# Antibody Fv variants against single-stranded DNA-binding protein

The target is single-stranded DNA-binding protein from Pseudomonadota: MSLNEAKLIGHVGRDPETRYLPSGDAVVNFSVATTDKWRDKTTNEQREATEWHRVTAFGKLAEIIDKHVRKGTQVYVSGKIVTRKWTDQSGVEKYSTEIKADTLQMLGGKPAGAEDGESYSRTKPADQPAPSSLAAMDDDIPF

The starting Fv has a heavy chain (HC, the VH domain) and a light chain (LC, the VL domain), each numbered sequentially: VH: QVQLQESGPGLVKPSETLSLTCTVSGFSPGIYVDHWVRQAPGKGLEWLGVISRDGTTYYNTPFTSRLTISVDTSKNQFSLKLSSVTAADTAVYYCARYPILKAPHWGQGTLVTVSS VL: EIVLTQSPDFQSVTPKEKVTITCRASQSAYEMLHWYQQKPDQSPKLLIKHATELVSGIPSRFSGSGSGTDFTLTINSLEAEDAATYYCQQLFDTISTFGQGTKLEIK

All structures and binding outcomes described here are computed predictions, not measurements.

## LC CDR3 and CDR1

Round 1 makes the replacement LC S96G in CDR3, where the serine rests against target P22. With this variant, binding is expected to decrease relative to the parent, meaning the best design so far, which here is the starting Fv. The variant cannot be placed on the target with confidence, so its contacts are unknown. Glycine may cost both the contact with the proline ring and some of the loop's stiffness. The parent stays.

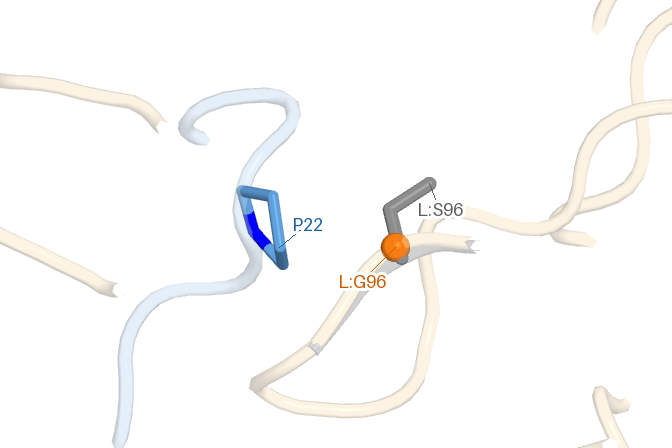
LC S96G beside target P22, with the old side chain in gray, the new residue in orange and the target in blue. These views use one predicted model apiece and draw its polar contacts as dashes; only those that persist from model to model count as bonds in the text.

Round 2 changes the same serine next to target P22, this time with LC S96D. The S96D form is predicted to grip the target less tightly. Again no reliable bound arrangement emerges. A carboxylate is costly to strip of water, and a proline ring offers it no compensating partner. Together, the two rounds suggest that this site prefers a small, uncharged side chain, and serine is retained.

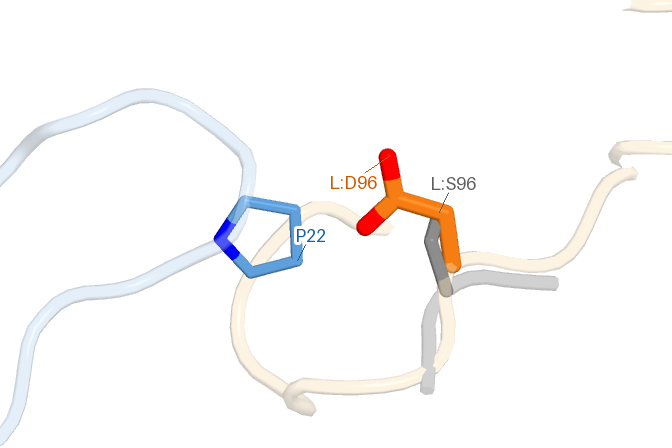
LC S96D beside target P22.

Round 3 tests LC Y30F in CDR1. The tyrosine lies against target T56, F58 and R84 and hydrogen-bonds to target R84 and E98. Introduce Y30F and what you get is a predicted decline in binding. There is no dependable model of the new contacts, but phenylalanine differs only in lacking the hydroxyl. That points to the hydrogen bonds as a real part of the tyrosine's contribution. The parent is unchanged.

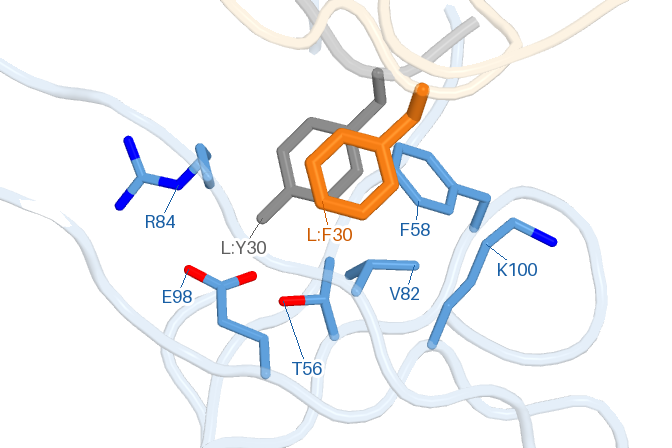
LC Y30F with target T56, F58, R84 and E98.

## HC CDR3 and CDR2

Round 4 makes the replacement HC I100S in CDR3, where the isoleucine sits against target G24. Once this variant is considered, binding is expected to increase greatly relative to the parent. The serine keeps that contact and adds hydrogen bonds to the backbone of target G24 and to target D25. A glycine followed by an aspartate presents a largely polar surface, which probably suits a small hydroxyl side chain much better than a branched hydrocarbon. This variant becomes the parent.

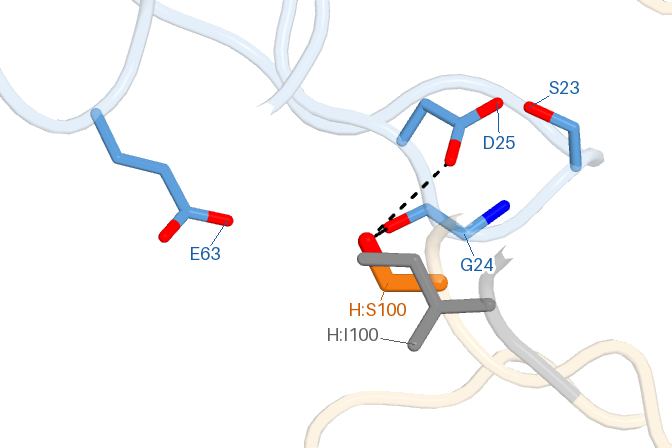
HC I100S with target S23, G24, D25 and E63.

Round 5 tries HC S100N, replacing the serine that now hydrogen-bonds to target G24 and D25. In the model, the S100N form holds the target less tightly. Asparagine still touches G24 but loses those hydrogen bonds and forms one to target E63 instead, while HC L101 gains contact with target G59. Polarity alone seems insufficient: the longer amide probably cannot sit where the hydroxyl does. Serine stays.

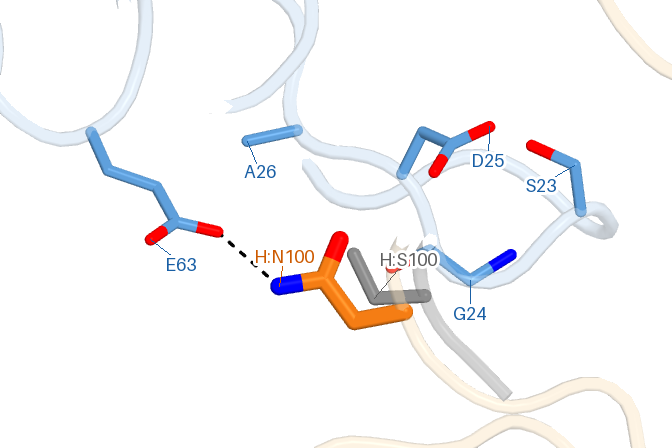
HC S100N with target G24, D25 and E63.

Round 6 tests HC Y98R, also in CDR3, where the parent's tyrosine leans on target S23. Introducing Y98R brings a large decline in predicted binding. The bound arrangement becomes too uncertain for contacts to explain the result. One possibility is that the ring both covers S23 and supports the loop, which a flexible, charged arginine would do poorly. The tyrosine is kept.

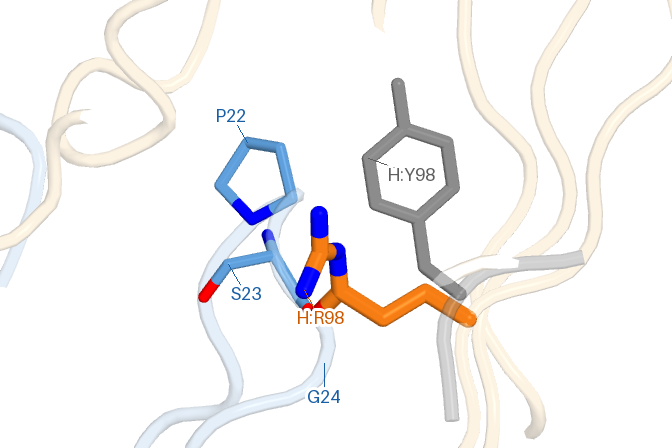
HC Y98R with target P22, S23 and G24.

Round 7 moves to CDR2 with HC S52Y, at a serine that makes no consistent contact with the target. Binding of this variant is expected to rise above the parent's. The tyrosine lies against target Y20 and hydrogen-bonds to its backbone, although LC S96 loses its contact with target P22. The larger side chain apparently spans a gap that serine cannot, bringing both an aromatic surface and a polar group to the target strand. HC S52Y is carried forward alongside HC I100S.

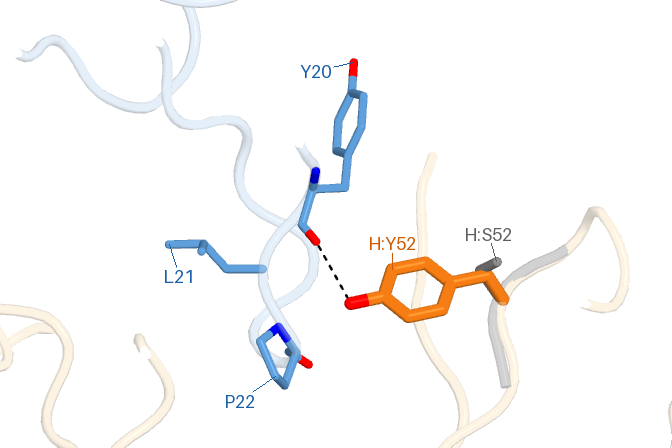
HC S52Y with target Y20, L21 and P22.

Round 8 makes the nearby replacement HC V50L, where the valine only grazes target P22. The V50L form is computed to grip the target about as tightly as the parent. Leucine makes fuller contact with the proline, yet this brings no clear benefit, perhaps because other binder residues already surround the ring. The parent keeps valine.

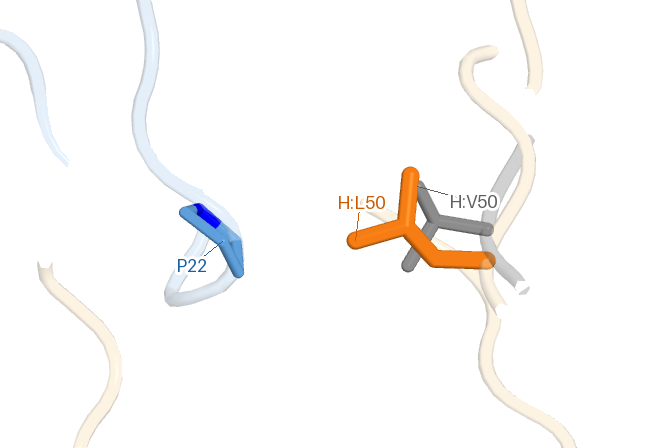
HC V50L beside target P22.

## The light-chain loops

Round 9 tests LC Y30H. In the parent, this tyrosine still contacts target T56, F58 and R84 and hydrogen-bonds to R84 and E98. Put in Y30H and the result is a decline in modelled binding. Histidine retains only the F58 contact. In addition, LC Q27 loses touch with target W86, and LC S28 loses its backbone hydrogen bond to target K85. Taken with Y30F, this suggests that the full ring and its hydroxyl are both needed, and that the tyrosine helps hold neighbouring CDR1 residues on the target. The replacement is dropped.

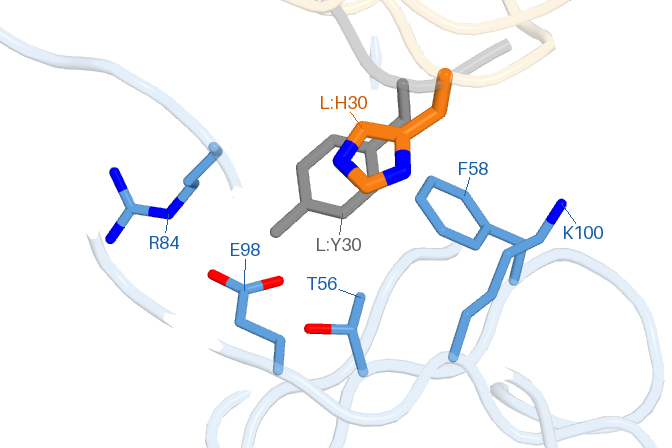
LC Y30H with target T56, F58, R84 and E98.

Round 10 combines LC L91Q and LC T94G in CDR3. The leucine rests on target P22 and S23, while the threonine just brushes target R19 and P22. With both replacements, binding is expected to fall far below the parent's. Glutamine keeps the leucine's contacts and adds a hydrogen bond to the S23 backbone, and glycine retains only a faint contact with P22. Elsewhere, HC S100 gains contact with target G24, and LC S96 with target P22.

These contacts do not account for the loss. Burying a polar amide or loosening the loop with glycine could each be costly, but this round cannot separate them. Neither replacement is kept.

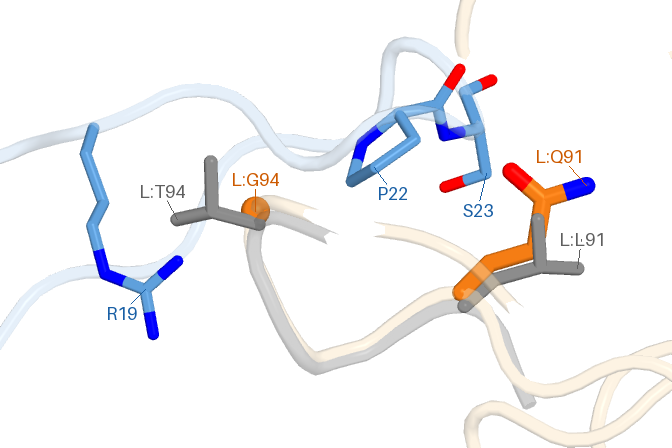
LC L91Q and LC T94G with target R19, P22 and S23.

Round 11 pairs LC S28G with LC A29V in CDR1. The serine touches target R84 and shares a backbone-to-backbone hydrogen bond with target K85, while the alanine has no lasting target contact. The doubly replaced form is predicted to grip the target more tightly. Glycine preserves the K85 bond and hydrogen-bonds to R84 through its own backbone, and valine, like alanine, makes no lasting contact. LC Y30 now also lies against target E98, and LC F92 against R84. LC E31 loses some close contact with target K100 but keeps its salt bridge.

Glycine may let the backbone adjust to R84, and valine may brace the loop from within, but neither can be credited alone. Both enter the parent.

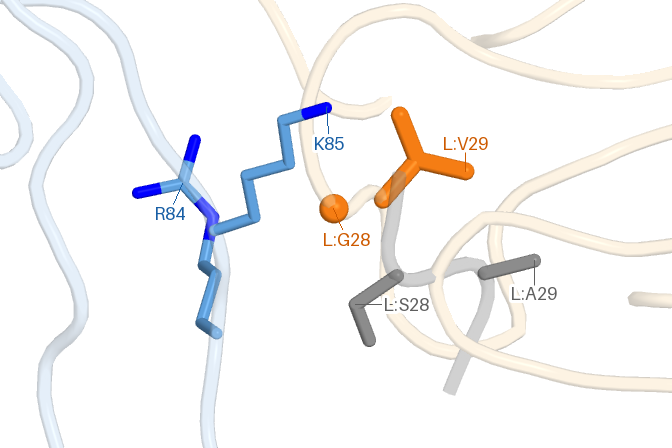
LC S28G and LC A29V with target R84 and K85.

## The heavy-chain loops and LC CDR3

Round 12 tries HC R53Q in CDR2, where the arginine has no stable contact with the target. Introduce R53Q and what you get is essentially no shift in predicted binding. Glutamine does not engage the target either, so the positive charge appears to contribute little here. The parent stands.

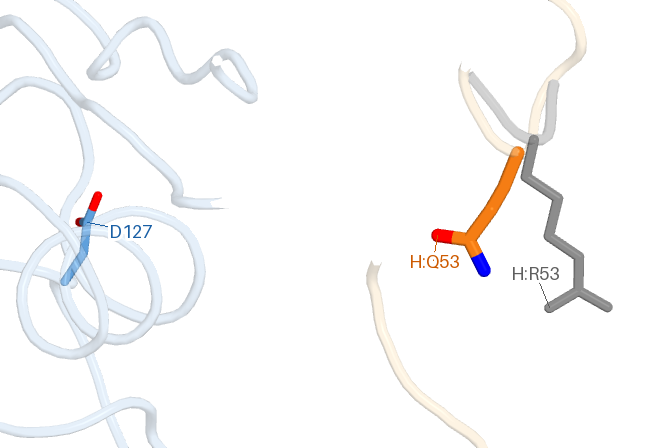
HC R53Q with target D127.

Round 13 makes the replacement HC I31T in CDR1, where the isoleucine lies against target Y20. Binding of this variant is expected to stay about level with the parent. Threonine maintains the Y20 contact. HC S100 regains a hydrogen bond to target D25 and LC F92 a backbone hydrogen bond to target R19, while HC L101 loses contact with target G59. Either branched side chain seems adequate beside Y20, and the other shifts may be minor or may offset each other. Isoleucine remains.

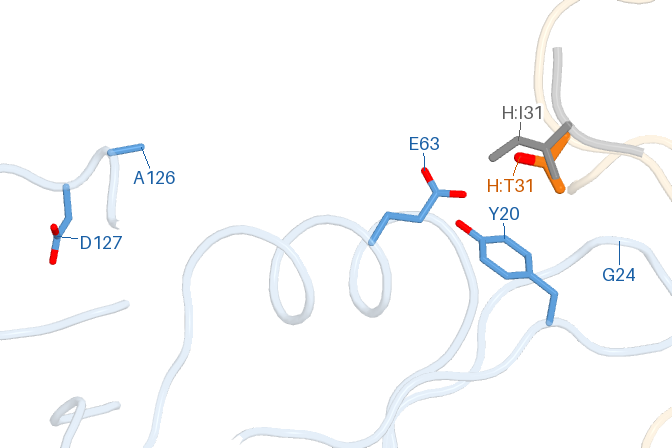
HC I31T with target Y20, G24, E63, A126 and D127.

Round 14 combines HC L101G and LC T94D, one in each CDR3. The leucine contacts target G59 and K60, and its backbone hydrogen-bonds to target D25. The threonine makes only glancing contact with target P22. This form is modelled to hold the target about as tightly as the parent. Glycine keeps the backbone bond but gives up G59 and K60, while aspartate forms a salt bridge with target R19. A loss and a gain may cancel, or both may be small, since neither replacement is tested alone. The pair is not carried forward.

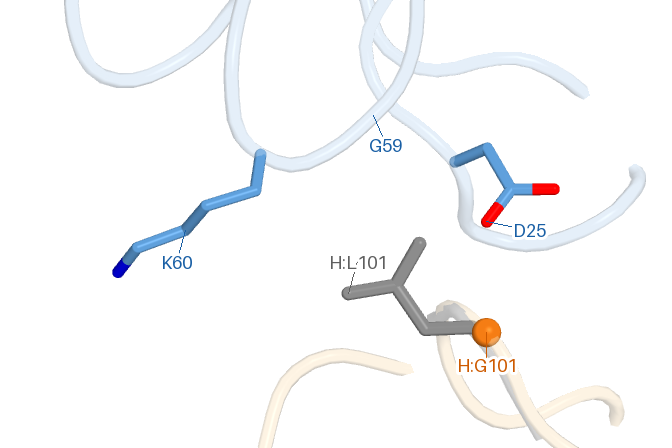
HC L101G with target D25, G59 and K60.

Round 15 tests HC R53N, returning to the CDR2 arginine that lacks a stable target contact. Introducing R53N gives no appreciable shift in computed binding. Asparagine likewise finds no steady partner, which, together with R53Q, suggests that this position lies outside the working interface. The parent keeps arginine.

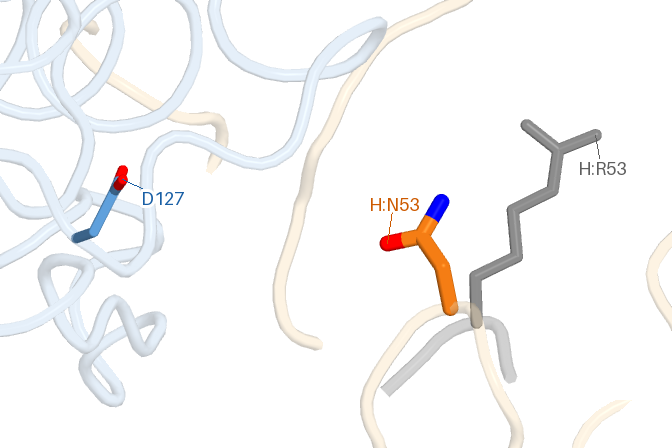
HC R53N with target D127.

## The whole interface

The best design overall is the round 11 variant, which carries HC I100S, HC S52Y, LC S28G and LC A29V. It is predicted to bind far better than the starting Fv, and its interface is modelled with confidence.

Its sequence is: VH: QVQLQESGPGLVKPSETLSLTCTVSGFSPGIYVDHWVRQAPGKGLEWLGVIYRDGTTYYNTPFTSRLTISVDTSKNQFSLKLSSVTAADTAVYYCARYPSLKAPHWGQGTLVTVSS VL: EIVLTQSPDFQSVTPKEKVTITCRASQGVYEMLHWYQQKPDQSPKLLIKHATELVSGIPSRFSGSGSGTDFTLTINSLEAEDAATYYCQQLFDTISTFGQGTKLEIK

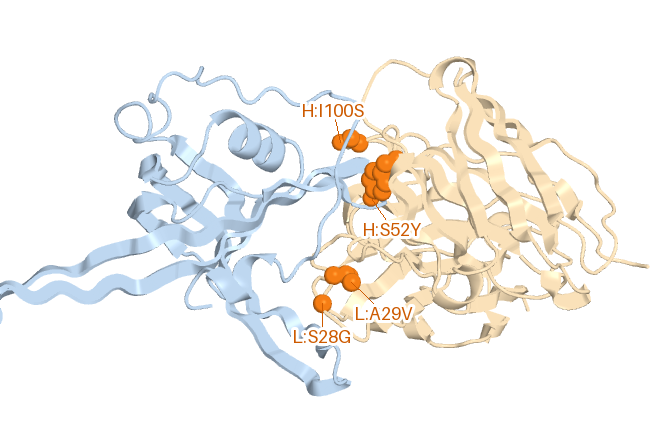
The whole final complex, with the target in pale blue, the binder in pale orange and the side chains that differ from the start as orange spheres.

The predictions favor a binder that wraps the target stretch from Y20 to D25 and hydrogen-bonds to its backbone. Serine is preferred at HC 100 for the backbone of target G24, and tyrosine at HC 52 for reaching target Y20. HC Y98 and LC L91 cover target S23, with the leucine also meeting P22. HC V33 and H35 at target P22, and LC M32 and H50 at target D25, also line this patch, although no round tests them.

On the target strands bearing F58, R84, K85 and E98, the predictions favor tyrosine at LC 30, with both ring and hydroxyl. They also favor glycine and valine together at LC 28 and 29, where the glycine backbone bonds to R84 and K85.

The replacements to avoid, by these predictions, are isoleucine or asparagine at HC 100, arginine at HC 98, phenylalanine or histidine at LC 30, glycine or aspartate at LC 96, and the pairing of LC L91Q with T94G. Those tried at HC 31, 50 and 53 make little difference, as does HC L101G paired with LC T94D. An added contact is not enough by itself: the predictions favor side chains whose size places a polar group where the target can use it.